The starting design is a 70-residue minibinder that lies against an LmbE-like protein, making contact mainly through its first strand and first helix.

Target sequence: MSETSPRLFIVSPHFDDAVFSCGALLAAHPDAAVCTVFAAPPEQPMHTEWDKKSGFTDAQQAIHERTREDNRALEVLDAIPLRMPFRDSQYSDSPSISKLAAALEETIYRTTANTLLMPLGLYHDDHVRVFEACCEILPRLSHLTWFGYEEAIHRRTPGVVQARLADLAQRGIVATPAHPSAAGHTIDLQRRAQLKREAVNAYESQLRAFGAGNYDDIFATERYWQLSVGRRVKK

Starting design: MYRFRDPDGDEVYLITDESFDRLMDLAADYSPSELIALYEEGELDFDESERALFEAYAESYAEAAEEERR

Folding the sequences together gives this model.
């Protein structure tokens, strides 16, 4: 009889995104892989408004310190960090979708994951690019179980989730409400929420940049959609 | 409130934020077959909107299980 426990691979556009949106899920699945796509610093020193709001003097300091924050958060959750060499759009021109997809697929291949979590690509351009790359991979790896997660904070933009669901349907991807957790986990919901709060609080620079009162949605219920390639709809 | 379409494209389901969140909380601890069993035993108290969402969820699970057996 085959094991039904999910071995999770969560695609995180930036440091923090997977923990903000999926931290309670991660608390229930030790050894989950969290793959940060835009994890690299620029080659030359530079200054951005977001890094300044975060309390950093330049992008090198920002990436160094955000990596340390991510390490602490993932240690709380017993998750495994994976990091790709792409740069945040605040630092450089975005890579092509096909380049992102190829690199991400190669990273997935090096793991034993059977369950993939991708961002729905809500609002932020980097999240949209990661969503697009994942959509290219999904048909090639459709034997794996795929979920989209609603990105915390961004999901509050009016109409953005509904517009994405319509976009998925046009791509021939069926999205159904569903949760990635396997039955029989021993960590109760209160403990998962406690661990998520601890992990989220490790991202001190990012909570500072958002500002008090602007990130309560991180602690609201996590929402997931199971994704599968459906039949072509005639129109 | 969200609208979503079943896999065959003929039905549109409406879900409130409250009903979606309740499904997520339950599905975090219970498999679909456990939820079906609890529902059939009368252990889950759903209002009419939540029952419709749960029935759509359970039907989707049953269809996936049938396809796996092929």
């Amino acid at each position: 009889m085959s094991e039904t426990s999910p071995r999770l691979f969560i695609v995180s556009p930036h440091f923090d995104d997977a923990v903000f949106s999926c931290g309670a899920l991660l608390a229930a699945h030790p050894d989950a892989a969290v793959c940060t796509v835009f994890a690299a610093p620029p080659e030359q020193p530079m200054h951005t408004e977001w890094d300044k709001k975060s309390g950093f003097t330049d992008a090198q300091q920002a990436i160094h310190e955000r990596t340390r924050e991510d390490n602490r958060a993932l240690e709380v959750l017993d998750a495994i960090p994976l990091r790709m060499p792409f740069r945040d759009s605040q630092y450089s021109d975005s890579p092509s979708i096909s380049k992102l997809a190829a690199a991400l697929e190669e990273t997935i291949y090096r793991t034993t994951a059977n369950t993939l979590l991708m961002p729905l690509g809500l609002y932020h351009d980097d999240h949209v690019r990661v969503f697009e790359a994942c959509c290219e991979i999904l048909p090639r790896l459709s034997h794996l179980t795929w979920f989209g997660y609603e990105e915390a904070i961004h999901r509050r933009t009016p109409g953005v989730v509904q517009a994405r669901l319509a976009d998925l349907a046009q791509r021939g991807i069926v999205a159904t409400p569903a949760h990635p957790s396997a039955a029989g986990h021993t960590i109760d919901l209160q403990r998962r929420a406690q661990l998520k709060r601890e992990a989220v609080n490790a991202y001190e620079s990012q909570l500072r940049a958002f500002g008090a009162g602007n990130y309560d949605d991180i602690f609201a219920t996590e929402r997931y959609w199971q994704l599968s390639v459906g039949r072509r709809v005639k129109k | 409130m969200y609208r979503f379409r079943d896999p065959d494209g003929d039905e549109v389901y409406l879900i409130t934020d409250e009903s979606f969140d309740r499904l997520m909380d339950l599905a975090a601890d219970y498999s679909p077959s456990e939820l079906i069993a609890l529902y059939e035993e009368g252990e889950l108290d759903f209002d009419e909107s939540e029952r419709a969402l749960f029935e759509a969820y359970a039907e989707s699970y049953a269809e996936a299980a049938e396809e796996e057996r092929r």

On the binder's first strand, Y2 touches target V161 and hydrogen bonds to target R223, the backbone of R3 bonds to target Q162, and F4 rests on target P177 and W225. Along the first helix, F20, M24, A27 and A28 cover a surface formed by target P177, A178, H179, T221, R223 and W225. Binder D17 and D21 form salt bridges with target R223, and D29 forms one with target R192. From the third helix, Y57 and S60 reach target A178 and T176. Every structure and every outcome described here is computed, and none is measured.

The first mutant changes F to D at position 20, where the ring lies against target P177, R223 and W225. It ranks far worse than the start, and the model finds no reliable placement for it. Aspartate probably fails to cover this largely nonpolar patch and is costly to bury, even beside an arginine.

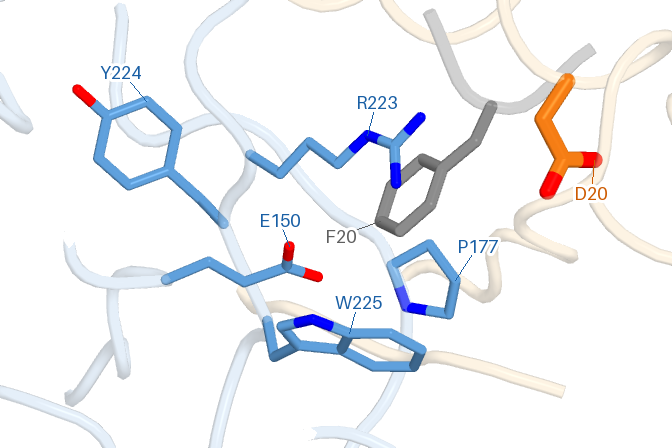
F to D at position 20, laid onto the earlier pose near target P177, R223 and W225, with the old side chain gray, the new one orange and target residues blue. Only one of the repeated predictions is pictured each time, with dashes for its possible hydrogen bonds; a bond that most other predictions lack is treated as absent in the text.

Next comes E to W at position 34, a second-helix site with no lasting target contact. The ranking hardly moves. Tryptophan finds no partner either, so its large ring seems to add nothing, and the start remains the working design.

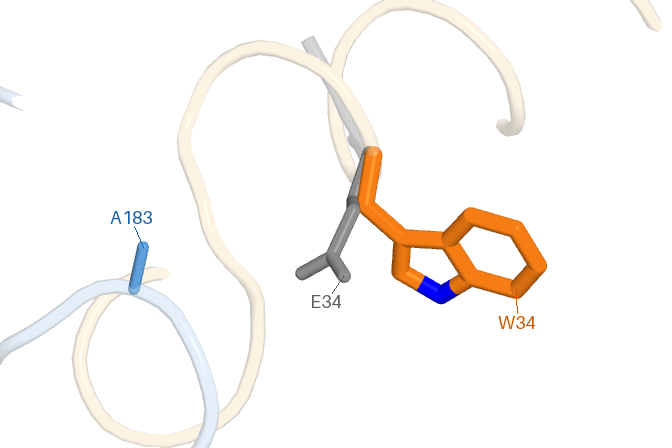
E to W at position 34, with target A183.

A to V at position 27 alters a first-helix residue that sits against target H179. This mutant is far less likely to bind, by the model, and has no dependable pose. The fit may leave room for only a methyl group, and valine's branched side chain is also less suited to a helix.

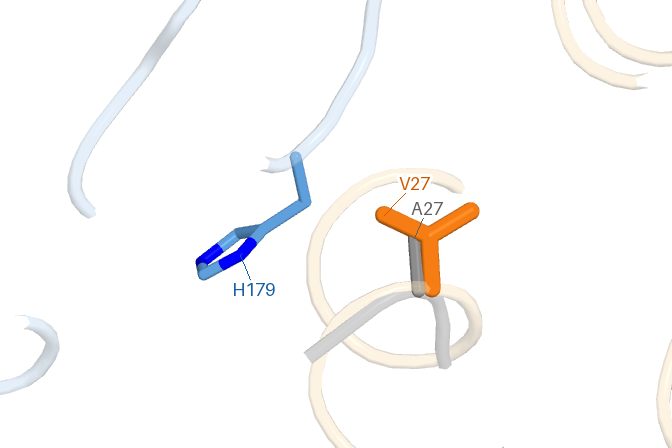
A to V at position 27, with target H179.

Two loop mutations arrive together, D to N at position 10 and D to S at position 47, where neither aspartate holds on to the target. The modelled interface improves, and both enter the working design. The new residues also stay clear of the target, while binder F4 loses its contact with target P177. Removing negative charge from a very acidic binder may help, but the contacts do not explain the gain, and neither mutation can be credited alone.

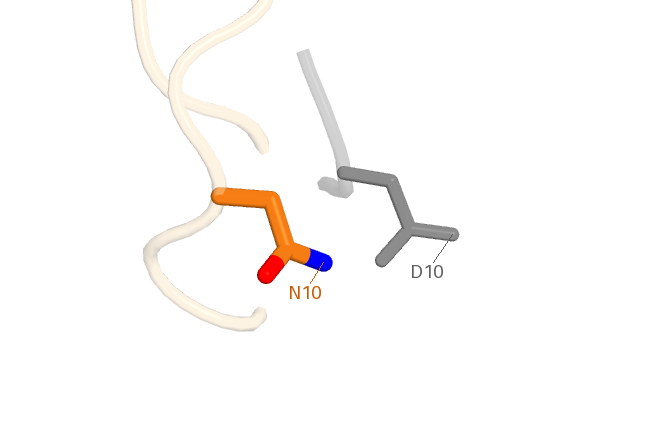
D to N at position 10, with no target residue close enough to draw.

Position 34, where glutamate still has no steady partner, now goes from E to D. The mutant ranks about level with the working design and is not kept. Aspartate makes no contact either, which suggests an exposed, tolerant site.

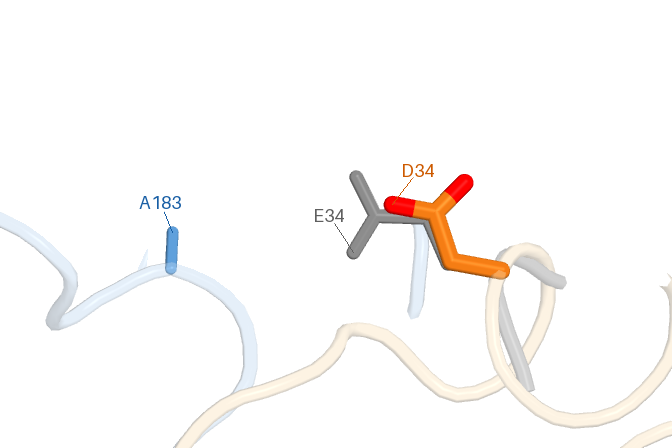
E to D at position 34, with target A183.

F to I at position 4 replaces a first-strand ring that now touches target A175 and W225. The mutant ranks better and becomes the working design. Isoleucine keeps only the contact with target W225, so the gain does not appear to come from broader coverage. Its branch at the beta carbon favors a strand and may steady this segment against the tryptophan.

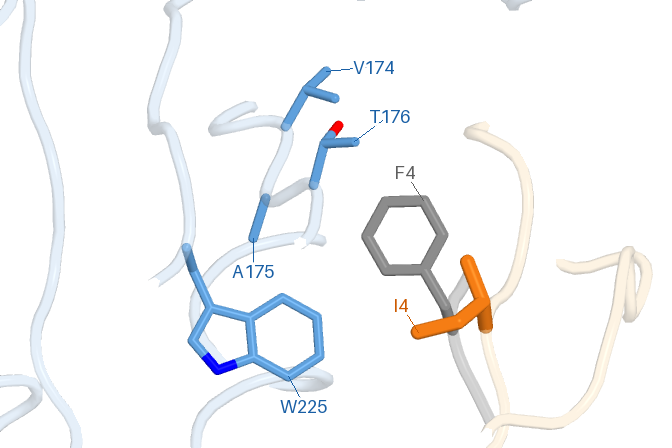
F to I at position 4, with target V174, A175, T176 and W225.

The next mutant pairs M to Q at position 24 with D to E at position 29. The methionine lies across target A178, T221, R223 and Y224, and the aspartate touches target L189 while pairing with R192. The modelled interface deteriorates, and both mutations are dropped. Glutamine still touches target R223 and hydrogen bonds to the backbone of A178 and Y224, but glutamate loses hold of the target. Burying a polar amide, losing the salt bridge, or both could be responsible.

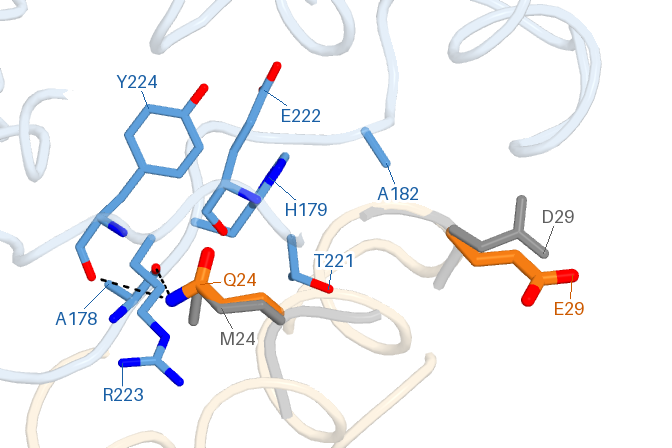
M to Q at position 24 and D to E at position 29, with target residues including A178, H179, T221, R223 and Y224.

I to F at position 15 comes with A to T at position 28. The isoleucine, on the second strand, touches target W225, while the alanine meets target H179 and bonds through its backbone to R192. This pair ranks far worse. The larger residues keep those contacts and reach further, phenylalanine to target P177 and threonine to L189. Binder M24 also gains target H179 and binder S60 bonds to target Q226, but the salt bridge from binder D29 to target R192 disappears. Added bulk at either site may disturb how the first helix sits.

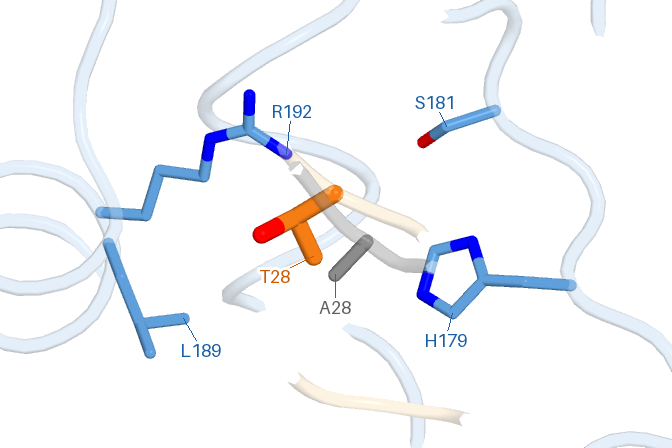
A to T at position 28, with target H179, S181, L189 and R192.

In the third helix, A to I at position 56 changes a residue with no persistent target contact. The mutant is more likely to bind, by the model, and the mutation joins the working design. Isoleucine has no persistent contact either, so any benefit is presumably indirect, perhaps through the binder's own packing.

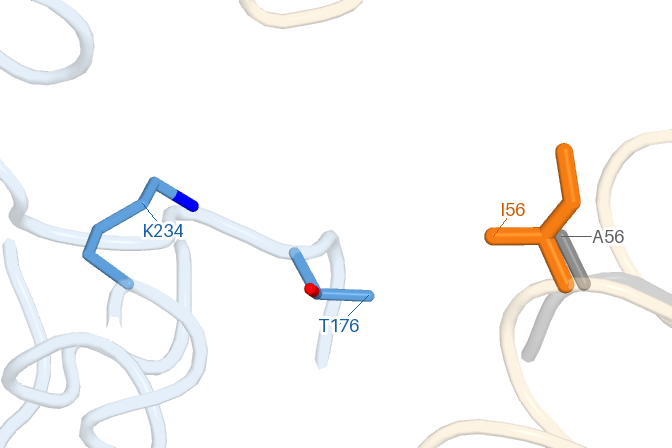
A to I at position 56, with target T176 and K234.

Y to K at position 13 and Y to L at position 30 replace tyrosines that only graze target P177 and A183, respectively. The modelled interface is about as good as before, and the working design stands. Lysine makes no steady contact, and leucine still brushes target A183. Elsewhere, binder Y2 trades packing on target L165 for E150 and R223, binder P32 reaches target E3, and binder I15 leaves target P177 and W225. Neither tyrosine looks essential.

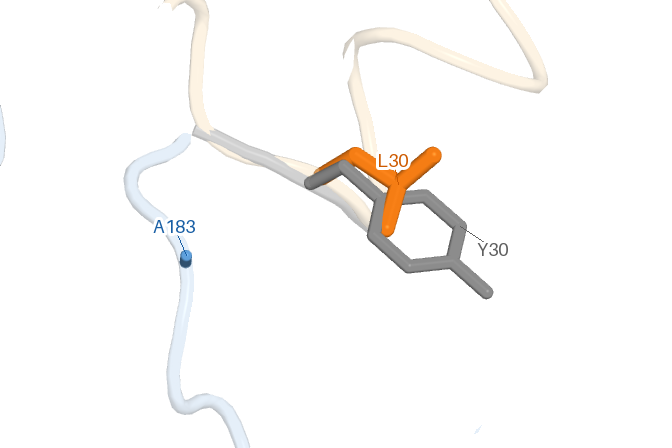
Y to L at position 30, with target A183.

D to S at position 8 alters a loop residue with no regular partner on the target. It ranks worse and is set aside. Serine just brushes target R231, and binder I15 leaves target P177 and W225. The previous mutant lost those same contacts without penalty, so they are a poor explanation. The aspartate may instead help shape its loop.

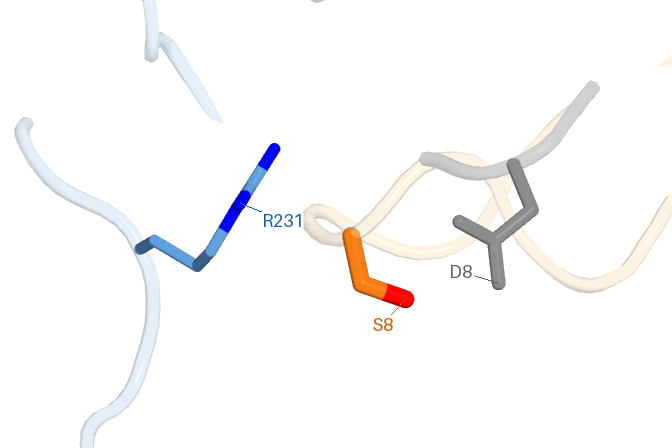
D to S at position 8, with the old binder laid onto the new pose near target R231.

Y to L at position 30 is now combined with S to E at position 60, where the old residues lightly touch target A183 and T176, respectively. By the model, this mutant is far less likely to bind. Leucine has no steady contact, and glutamate settles against target T176. An unpaired charge there could be costly, though these small changes do not account for so large a drop.

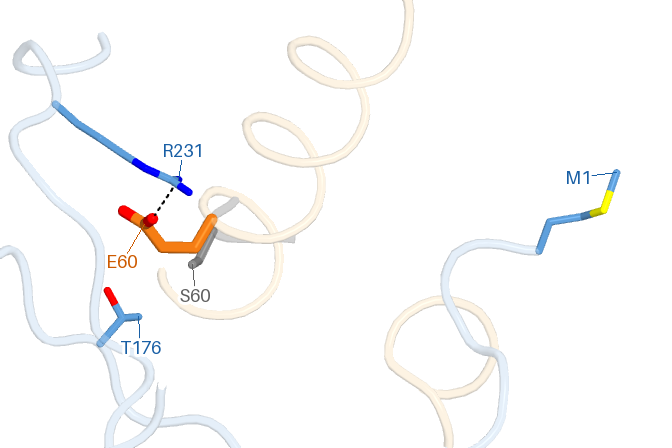
S to E at position 60, with target M1, T176 and R231.

Another mutant joins S to P at position 31 with S to E at position 60. The first serine hydrogen bonds to target E3 from a loop, and the second skims target T176. The ranking is essentially unchanged, and neither mutation is kept. Proline gives up the hydrogen bond and grazes target A182, while glutamate rests on target T176 and pairs with R232. That salt bridge may make the charge tolerable here, or offset the lost bond.

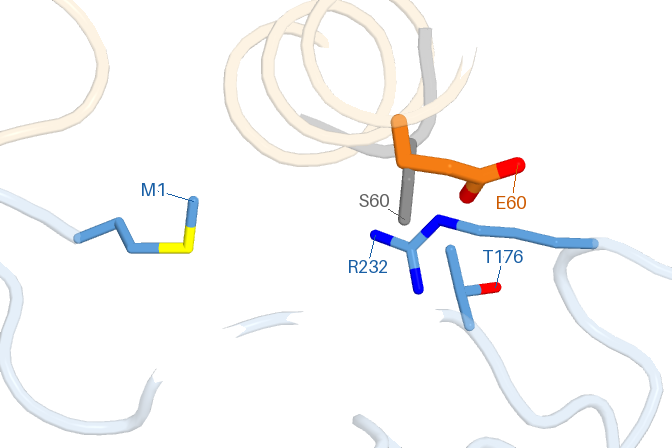
S to E at position 60, with target M1, T176 and R232.

I to L at position 4 changes the residue resting on target W225. The modelled interface deteriorates, so isoleucine stays. Leucine has the same size and touches the same tryptophan but, like phenylalanine, lacks a beta branch. This supports the inference that shape or strand preference matters more here than bulk.

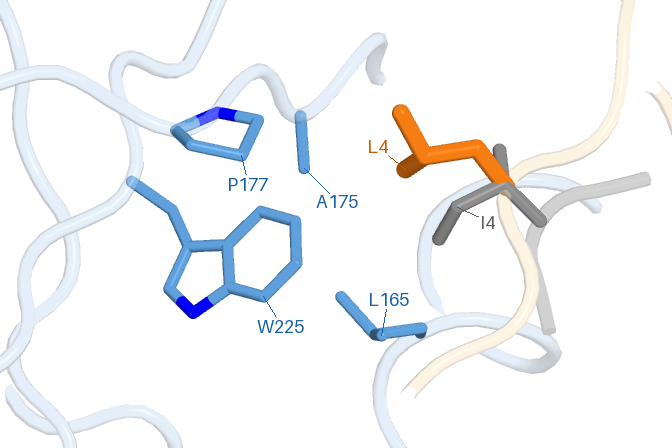
I to L at position 4, with target L165, A175, P177 and W225.

Y to L at position 30 appears alone, removing the ring that skims target A183. The mutant ranks about the same and is not adopted. Leucine makes no steady contact, and the tyrosine's light touch seems dispensable. The earlier drop with glutamate at position 60 therefore appears to depend on the combination, since each mutation is tolerated in another setting.

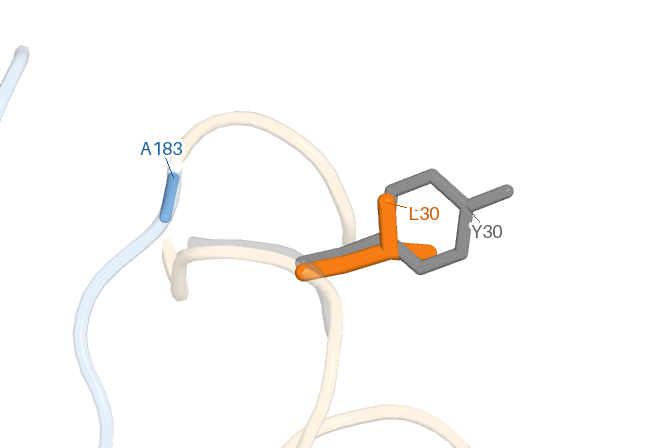
Y to L at position 30, with target A183.

S to P at position 31 is paired with F to L at position 54. The serine bonds to target E3, while the third-helix phenylalanine has no stable target contact. The mutant ranks far worse. The binder shifts, with proline against target A183 and leucine still off the interface. Binder I4 gains target P177 and binder I56 gains target T176, but binder I15 leaves target P177 and W225, and binder D29 leaves target L189. Proline was tolerated earlier, which casts suspicion on a lost structural role for F54, although that mutation is never tested alone.

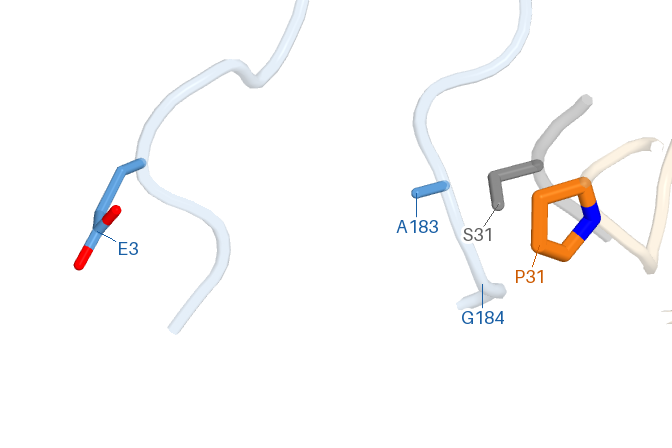
S to P at position 31, with target E3, A183 and G184.

The best design overall carries F to I at position 4, D to N at position 10, D to S at position 47 and A to I at position 56. It ranks far better than the start, and its interface is predicted with confidence.

Final design: MYRIRDPDGNEVYLITDESFDRLMDLAADYSPSELIALYEEGELDFSESERALFEIYAESYAEAAEEERR

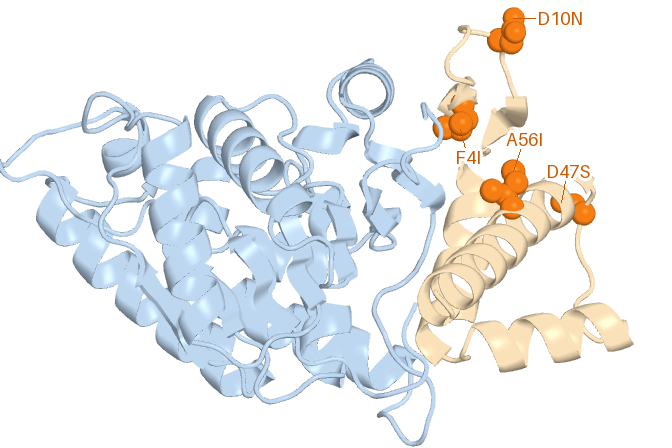
The final complex, with the target pale blue, the binder pale orange and the side chains that differ from the start as orange spheres.

For this target, the predictions favor nonpolar cover over P177 and W225, supplied by binder Y2, I4, I15 and F20. Isoleucine is the preferred residue of those tried at position 4, and phenylalanine fares far better than aspartate at position 20. Alanine is favored at position 27 against target H179. The models also retain binder M24 across target A178, T221, R223 and Y224, a small A28, and aspartates at 17, 21 and 29 to meet target R223 and R192, though these are not tested singly. At the edge, binder S31, P32, Y57 and Y61 engage the target's N terminus.

Binder positions 30 and 34 look tolerant, and the changes kept at 10, 47 and 56 show that predicted gains can come without direct contact. The predictions argue against a charge at position 20, branching at 27, serine at 8, and the paired changes tried at 24 and 29, 15 and 28, 30 and 60, and 31 and 54. Keeping the fit of the first helix and its salt bridges looks more useful than simply adding contacts.